Client: Which surface of this polysaccharide deacetylase from Arthrobacter sp. Hiyo1 does my 71-residue minibinder cover?

The target sequence is MSLTPAESTRQICNGRVALMNMGFKVTSFAYPFASEDPATEALVKQCGFNSARGLGDTSSKDPASATLPAADTIPPANPYVTAAPDEVDSTWTLQNLENQVTHAQTTGGGWVQLTFHHIAVGTDPTLTITPALFNQFATWLAQQKTAGTVAVKTVDQVIGGTQQPAVQGLPYLPHPLRGRT

The starting binder is MSDAARDFFSPEEIEQLERFRELIRSGPASPEELAAALEELERVTGFSLVLDKPPDSDDPDDYELIQSFRR

The two are predicted to dock like this:
Amino acid sequence: MSLTPAESTRQICNGRVALMNMGFKVTSFAYPFASEDPATEALVKQCGFNSARGLGDTSSKDPASATLPAADTIPPANPYVTAAPDEVDSTWTLQNLENQVTHAQTTGGGWVQLTFHHIAVGTDPTLTITPALFNQFATWLAQQKTAGTVAVKTVDQVIGGTQQPAVQGLPYLPHPLRGRT
Amino acid sequence: MSDAARDFFSPEEIEQLERFRELIRSGPASPEELAAALEELERVTGFSLVLDKPPDSDDPDDYELIQSFRR
Repeated sequence: MSLTPAESTRQICNGRVALMNMGFKVTSFAYPFASEDPATEALVKQCGFNSARGLGDTSSKDPASATLPAADTIPPANPYVTAAPDEVDSTWTLQNLENQVTHAQTTGGGWVQLTFHHIAVGTDPTLTITPALFNQFATWLAQQKTAGTVAVKTVDQVIGGTQQPAVQGLPYLPHPLRGRT
Repeated sequence: MSDAARDFFSPEEIEQLERFRELIRSGPASPEELAAALEELERVTGFSLVLDKPPDSDDPDDYELIQSFRR
């Protein structure tokens, strides 16, 4: 991350306040890529978030992840680095998705977080799942919920607490930072 | 609309966020509709956002946005 501390504070704190002022509920953060470190974790907490999600901290279809835990604990050991697998991408199958749940169930339970970045038909790159596959998994998950073997919850429902008051950082800078990726 | 939103987002970004908010509040949208709207919102704003919807509620006040850094 090449942002200054002041600009990081502005993005994290002022982004939340702006979204809240547009009527959205915002309690959770997600670290993009491998951008988290202790200073950023502290900043996310300071900016009023109740939790923040990591990536690649639980096992997935990737063989390199095979020794990682299947799930986070409830409650998470560190709510500002909650454990999740790598994001779902176009190589995942229905069995891979179901295995995220069943592997956790057979290894002691816990909290499985899945993120679906793009749900589309097309050529968009790796972070895409088709609507058909998403709906197959959602249908299967609903059956598990009805059977009583899985609870399906938002991040806020797992973490608990209330949306904290607004915490402002510096005003938005006139030079756009979004061209730096 | 408050000054905080205008200080952080451009007019085009605000328009897209308002359209998204209207989509989620007008009734349950399909997963395809929600995904397409989020993709367009990310394209316009550069802001990576995740919609977190409780499965047992259609009350839009229970929906959350998960925030990340702006690209």

Consultant: It covers the target helix around A18 and M22, the following loop and strand from F24 to A30, and patches near H118 and V155. Every structure and every gain, loss or tie here is a computational estimate, not a measurement.

Client: What happens with P55->E + S68->Q + F69->L in the binder?

Consultant: The modelled interaction gets weaker. E55 gains a salt bridge to target K145, but Q68 drops the hydrogen bond to target A30, and L69 reaches fewer residues than phenylalanine. Binder E64 also loses its salt bridge to target K25.

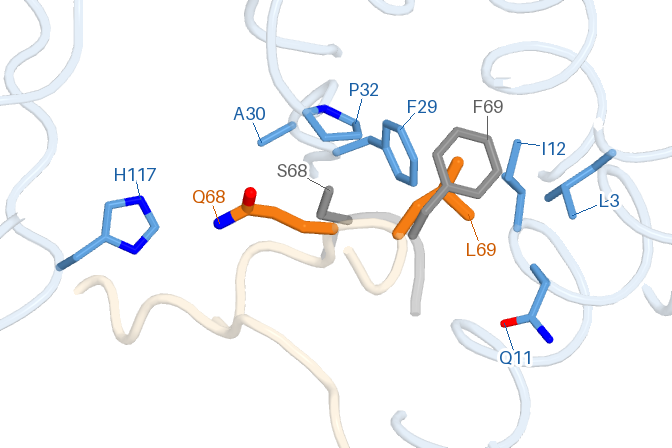
F69->L and S68->Q near target Q11, F29, A30 and P32, with old side chains gray, new ones orange and target residues blue. The close-ups each come from a single predicted structure, whose polar contacts are dashed; a bond that most other predictions lack is treated as absent in the text.

Client: And A4->V + F9->Y + D56->E?

Consultant: That is computed to be strongly unfavorable, and no reliable binding arrangement emerges. In the parent sequence, binder F9 lies against target A18, L19 and M22, a nonpolar patch that may not suit a hydroxyl. D56 pairs with target K145, and A4 is peripheral.

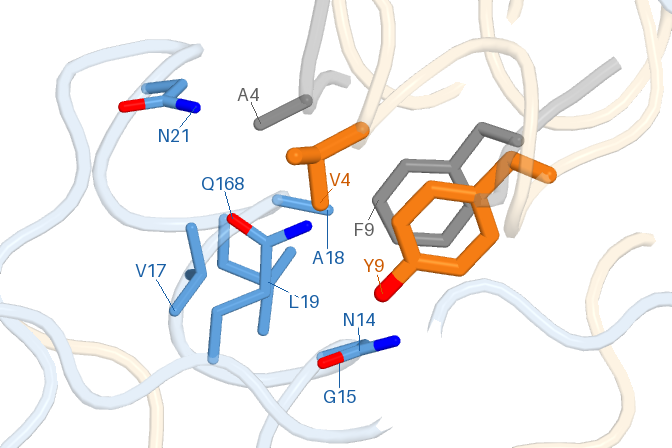
F9->Y and A4->V near target V17, A18, L19 and N21.

Client: What about F9->Y + E42->V + V44->Y?

Consultant: The modelled interaction gets much weaker, again without a trustworthy placement. Binder E42 and V44 have little or no target contact to lose, so suspicion falls on the recurring tyrosine at 9, though it is never tested alone.

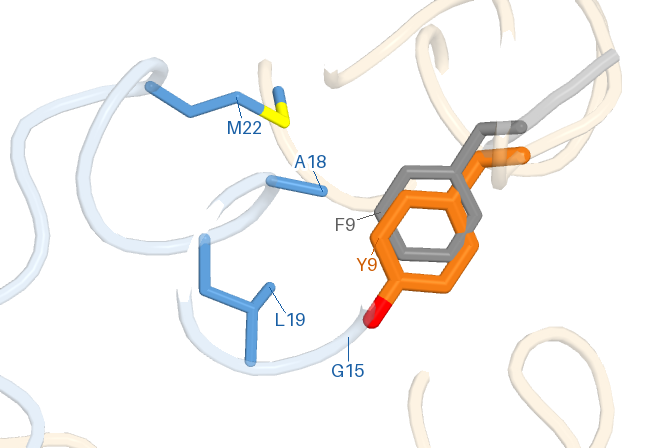
F9->Y beside target A18, L19 and M22.

Client: How does I14->L + A35->S + S48->P + F69->L fare?

Consultant: The modelled interaction gets stronger, and this becomes the parent sequence. In the binder's third helix, S35 keeps alanine's contact with target I119 and adds hydrogen bonds to the H117 and I119 backbone, a plausible source of the gain. L14 still meets target M22, P48 makes no lasting contact, and L69 covers less than phenylalanine.

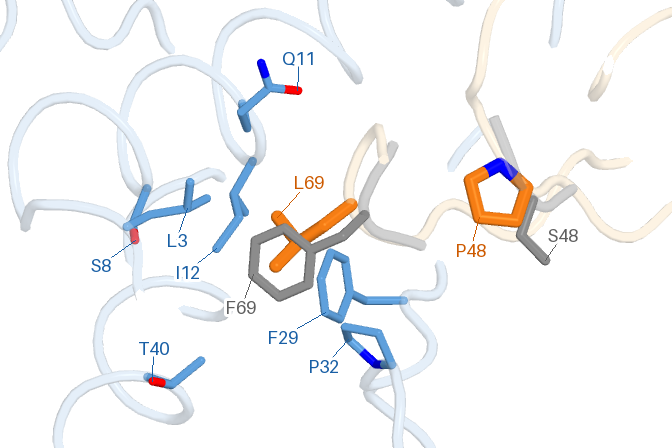
F69->L and S48->P, with target Q11, I12, F29 and P32.

Client: What does E18->M + E32->L + E64->R do?

Consultant: It is computed to be unfavorable. R64, on the binder's second strand, gains a salt bridge to target D156 but gives up hydrogen bonds to T27 and S28 and approaches the positive K25. Either charge therefore meets a like charge here. L32 loses target P131, while M18 stays marginal.

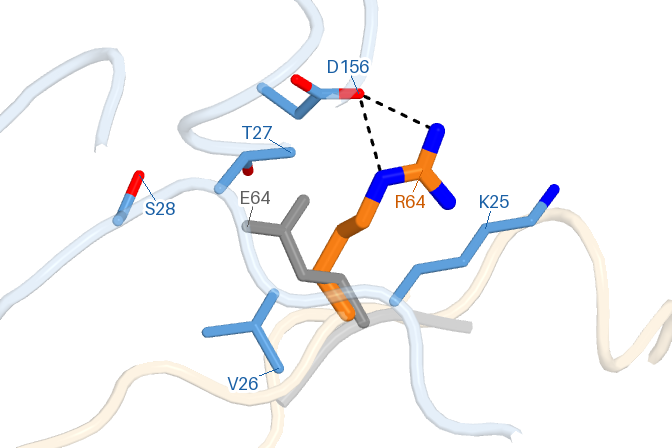
E64->R among target K25, T27, S28 and D156.

Client: And P54->E + Y63->F + E64->V + Q67->E?

Consultant: The modelled interaction weakens. Binder Q67 hydrogen-bonds to the backbone of target Q11, I12 and R16; glutamate, lacking the amide's donor group, keeps only the R16 bond of those three. V64 also sheds hydrogen bonds. New contacts from E54 to target Q157 and F63 to target F24 apparently cannot compensate.

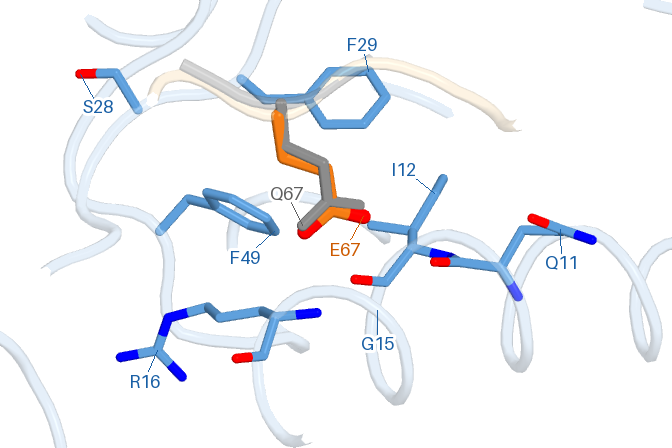
Q67->E near target Q11, I12, G15 and R16.

Client: What about P31->D + S35->L + Q67->L?

Consultant: This is computed to be highly unfavorable. L67 retains the backbone pairing with target S28 and A30, but its side chain cannot hydrogen-bond to the helix. L35 likewise loses serine's bonds, and D31 abandons proline's nonpolar contacts with target I119 and F134.

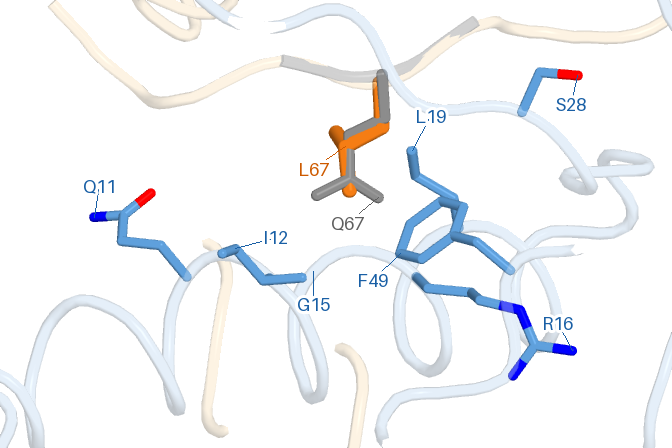
Q67->L near target G15, R16 and F49.

Client: How about F9->T + E32->R + Y63->F + Q67->M?

Consultant: The modelled interaction gets far weaker, with no dependable complex to inspect. The mutations remove binder F9's ring from target A18 and L19, and binder Q67's amide from beside the helix backbone. Either could matter, as could the charge reversal near target P131.

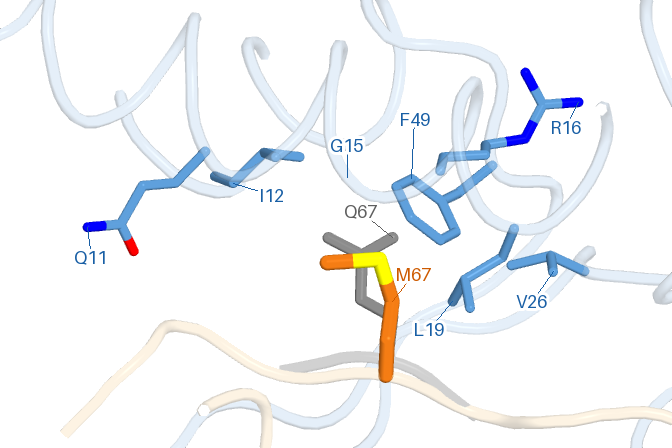
Q67->M near target Q11, I12, R16 and L19.

Client: And A5->W + F20->Y + P55->E + Q67->I?

Consultant: Those mutations are computed to be very unfavorable, leaving the binder's placement uncertain. Isoleucine cannot supply Q67's side-chain hydrogen bonds. The parent sequence also has A5, F20 and P55 against target M22, F24 and V152, respectively, where extra bulk or polarity may fit poorly.

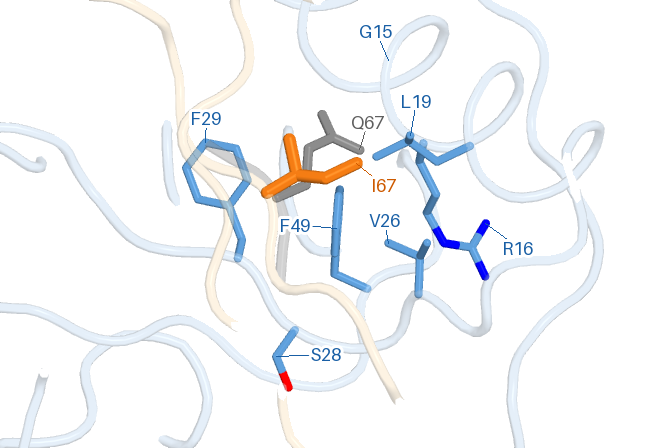
Q67->I near target R16, L19, F29 and F49.

Client: What comes of L49->M + E64->T + S68->G?

Consultant: The modelled interaction strengthens, making this the new parent sequence. Neutral T64 rests against target K25 and D156, giving up glutamate's hydrogen bonds but also its likely repulsion from D156. M49 keeps the contact with target L19, G68 loses the bond to target A30, and binder L17 and Y63 now meet target F24. Neutrality alone may not explain the gain, since V64 appears in a losing candidate.

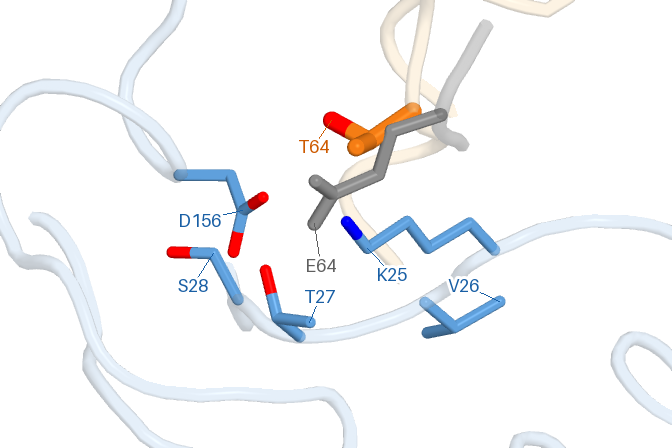
E64->T among target K25, T27 and D156.

Client: What about T64->E + Q67->R + G68->S?

Consultant: The modelled interaction gets much weaker. E64 and S68 restore hydrogen bonds to target T27 and A30, though E64 again approaches D156. Both belong to the previous parent sequence, which points toward R67: it still bonds to target Q11 but loses the bonds to I12, R16 and S28.

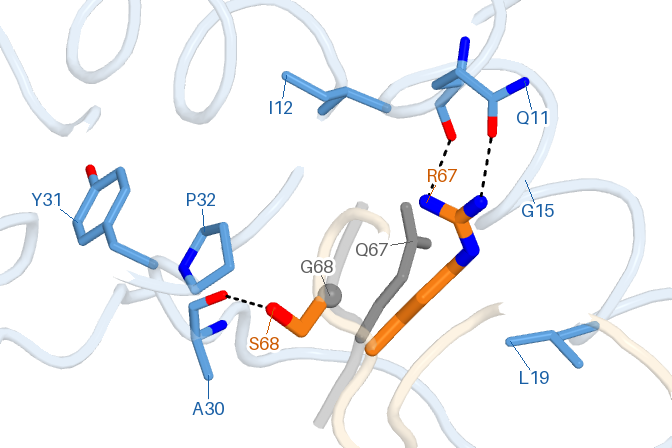
Q67->R and G68->S near target Q11, I12 and A30.

Client: And F47->K + T64->I + G68->Q + L69->Y?

Consultant: The change is computed to be sharply unfavorable. K47 loses phenylalanine's contact with target L19, I64 loses target K25, and Y69 only grazes the target where leucine fits against L3, Q11 and P32. Q68 gains contact with target A30, but lost packing probably dominates.

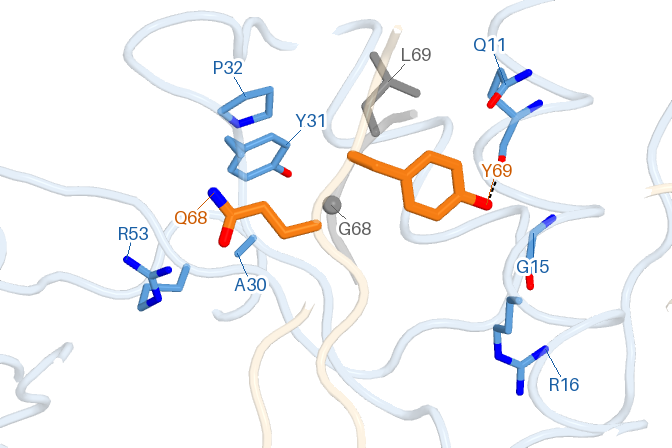
L69->Y and G68->Q near target Q11, A30 and P32.

Client: How does L14->V + E32->K + L65->Y compare?

Consultant: The modelled interaction is essentially unchanged, and the parent sequence stays. V14 still meets target M22, and K32 still meets target P131 despite the reversed charge. Y65 loses target L19 but preserves the F24 contact and the backbone bond to K25, so these positions seem fairly tolerant.

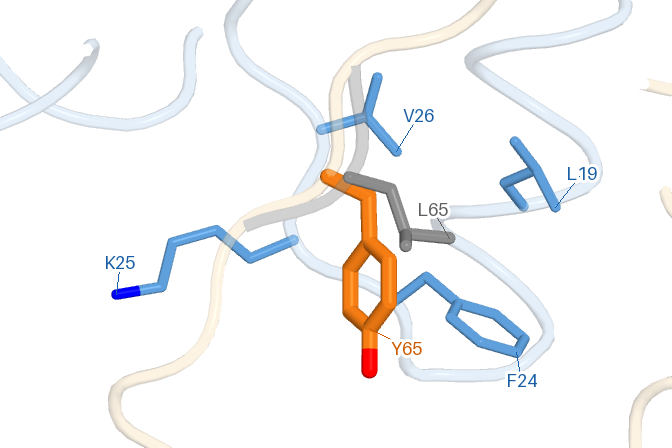
L65->Y beside target L19, F24 and K25.

Client: What about F20->L + I24->W + Q67->V + L69->M?

Consultant: A large drop in the modelled interaction follows. L20 and W24 both touch target F24, and M69 trades target L3 and P32 for I12 and F29. V67 keeps the strand pairing but loses all three hydrogen bonds to the target helix, the likeliest cost.

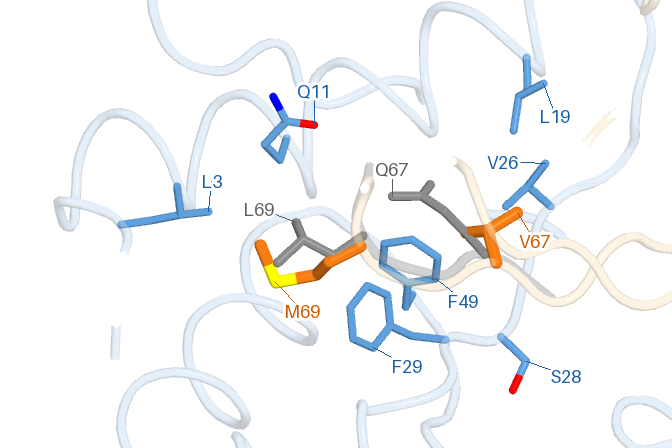
Q67->V and L69->M near target Q11, V26, F29 and F49.

Client: And A4->K + D52->N + R70->N?

Consultant: That is computed to be unfavorable. Previously marginal, position 4 now hydrogen-bonds to target Q168, while N52 keeps aspartate's bond to target V155 and N70 reaches target R178. These contacts do not explain the decline, although binder F47 and I66 lose target L19 and V155, respectively.

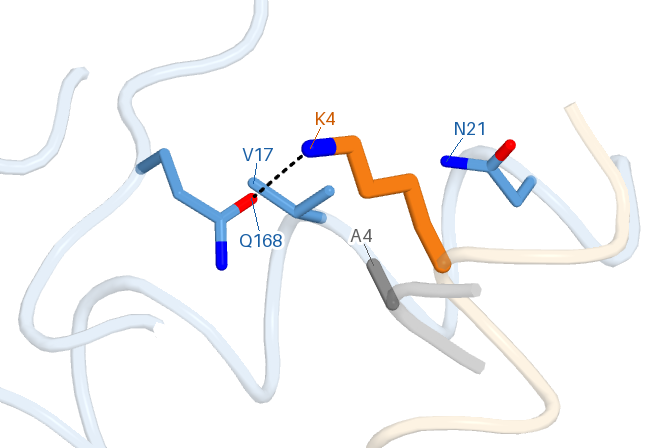
A4->K near target V17, N21 and Q168.

Client: What does F8->Y + P31->M + E32->W + T64->E give?

Consultant: The modelled interaction gets weaker. Y8 adds hydrogen bonds to target Q11, and W32 picks up target I119 as M31 loses it. E64 bonds to target T27 but returns a negative charge beside D156, which may offset the gains.

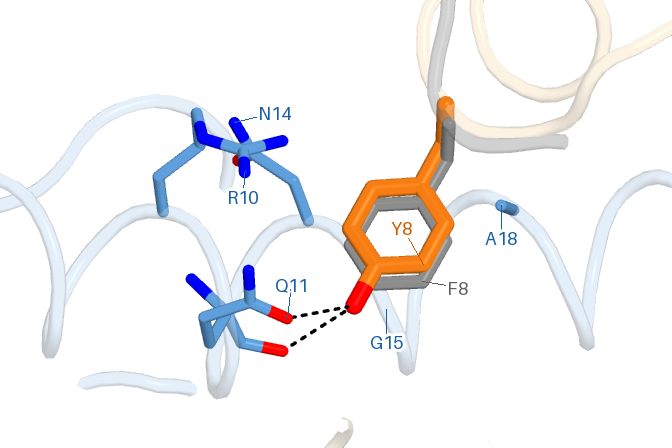
F8->Y beside target Q11, N14, G15 and A18.

Client: And E18->K + E39->L + I66->Y + Q67->R?

Consultant: This candidate is computed to be unfavorable. Y66 and R67 only brush the target strand, losing isoleucine's packing and glutamine's hydrogen bonds, perhaps because they are too large. L39 forfeits the hydrogen bond to target H118, while K18 gains contact with target M22.

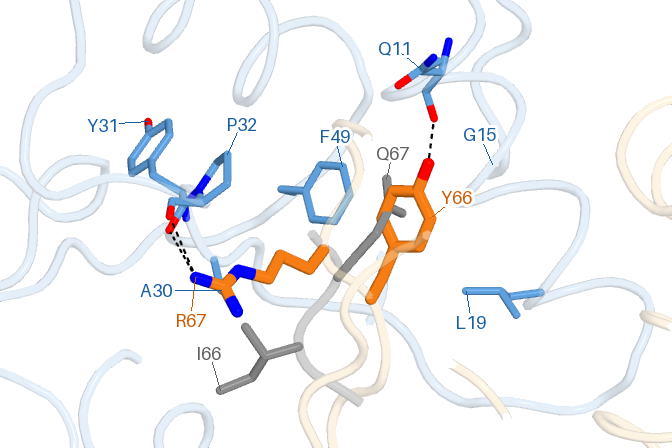
Q67->R and I66->Y near target Q11, A30 and F49.

Client: Which design comes out best overall?

Consultant: The one carrying I14->L + A35->S + S48->P + L49->M + E64->T + S68->G + F69->L. Its modelled interaction is much stronger than the starting binder's, and its interface is confidently predicted.

Its sequence is MSDAARDFFSPEELEQLERFRELIRSGPASPEELSAALEELERVTGFPMVLDKPPDSDDPDDYTLIQGLRR

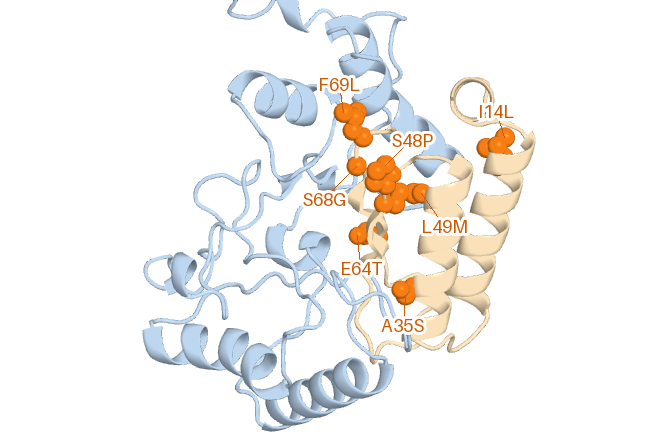
The whole final complex, with the target pale blue, the binder pale orange and side chains that differ from the start as orange spheres.

Client: So what does this target want from a binder?

Consultant: The predictions favor a binder strand pairing with target K25, S28 and A30, with glutamine at 67 hydrogen-bonding to the backbone of the neighboring target helix. They favor nonpolar binder residues F9, L17, F20, F47 and M49 over target A18, L19, M22 and F24, with I66 and L69 packing along and beyond the strand. Near target I119, small binder residues P31 and S35 suit, and threonine at binder 64 fits between target K25 and D156.

Mutations always come in groups, so individual roles remain inferences. Still, the predictions argue against replacing binder Q67 or F9, putting tyrosine at 66 or 69, placing a charge at 64, or trading established packing for extra polar contacts at the rim.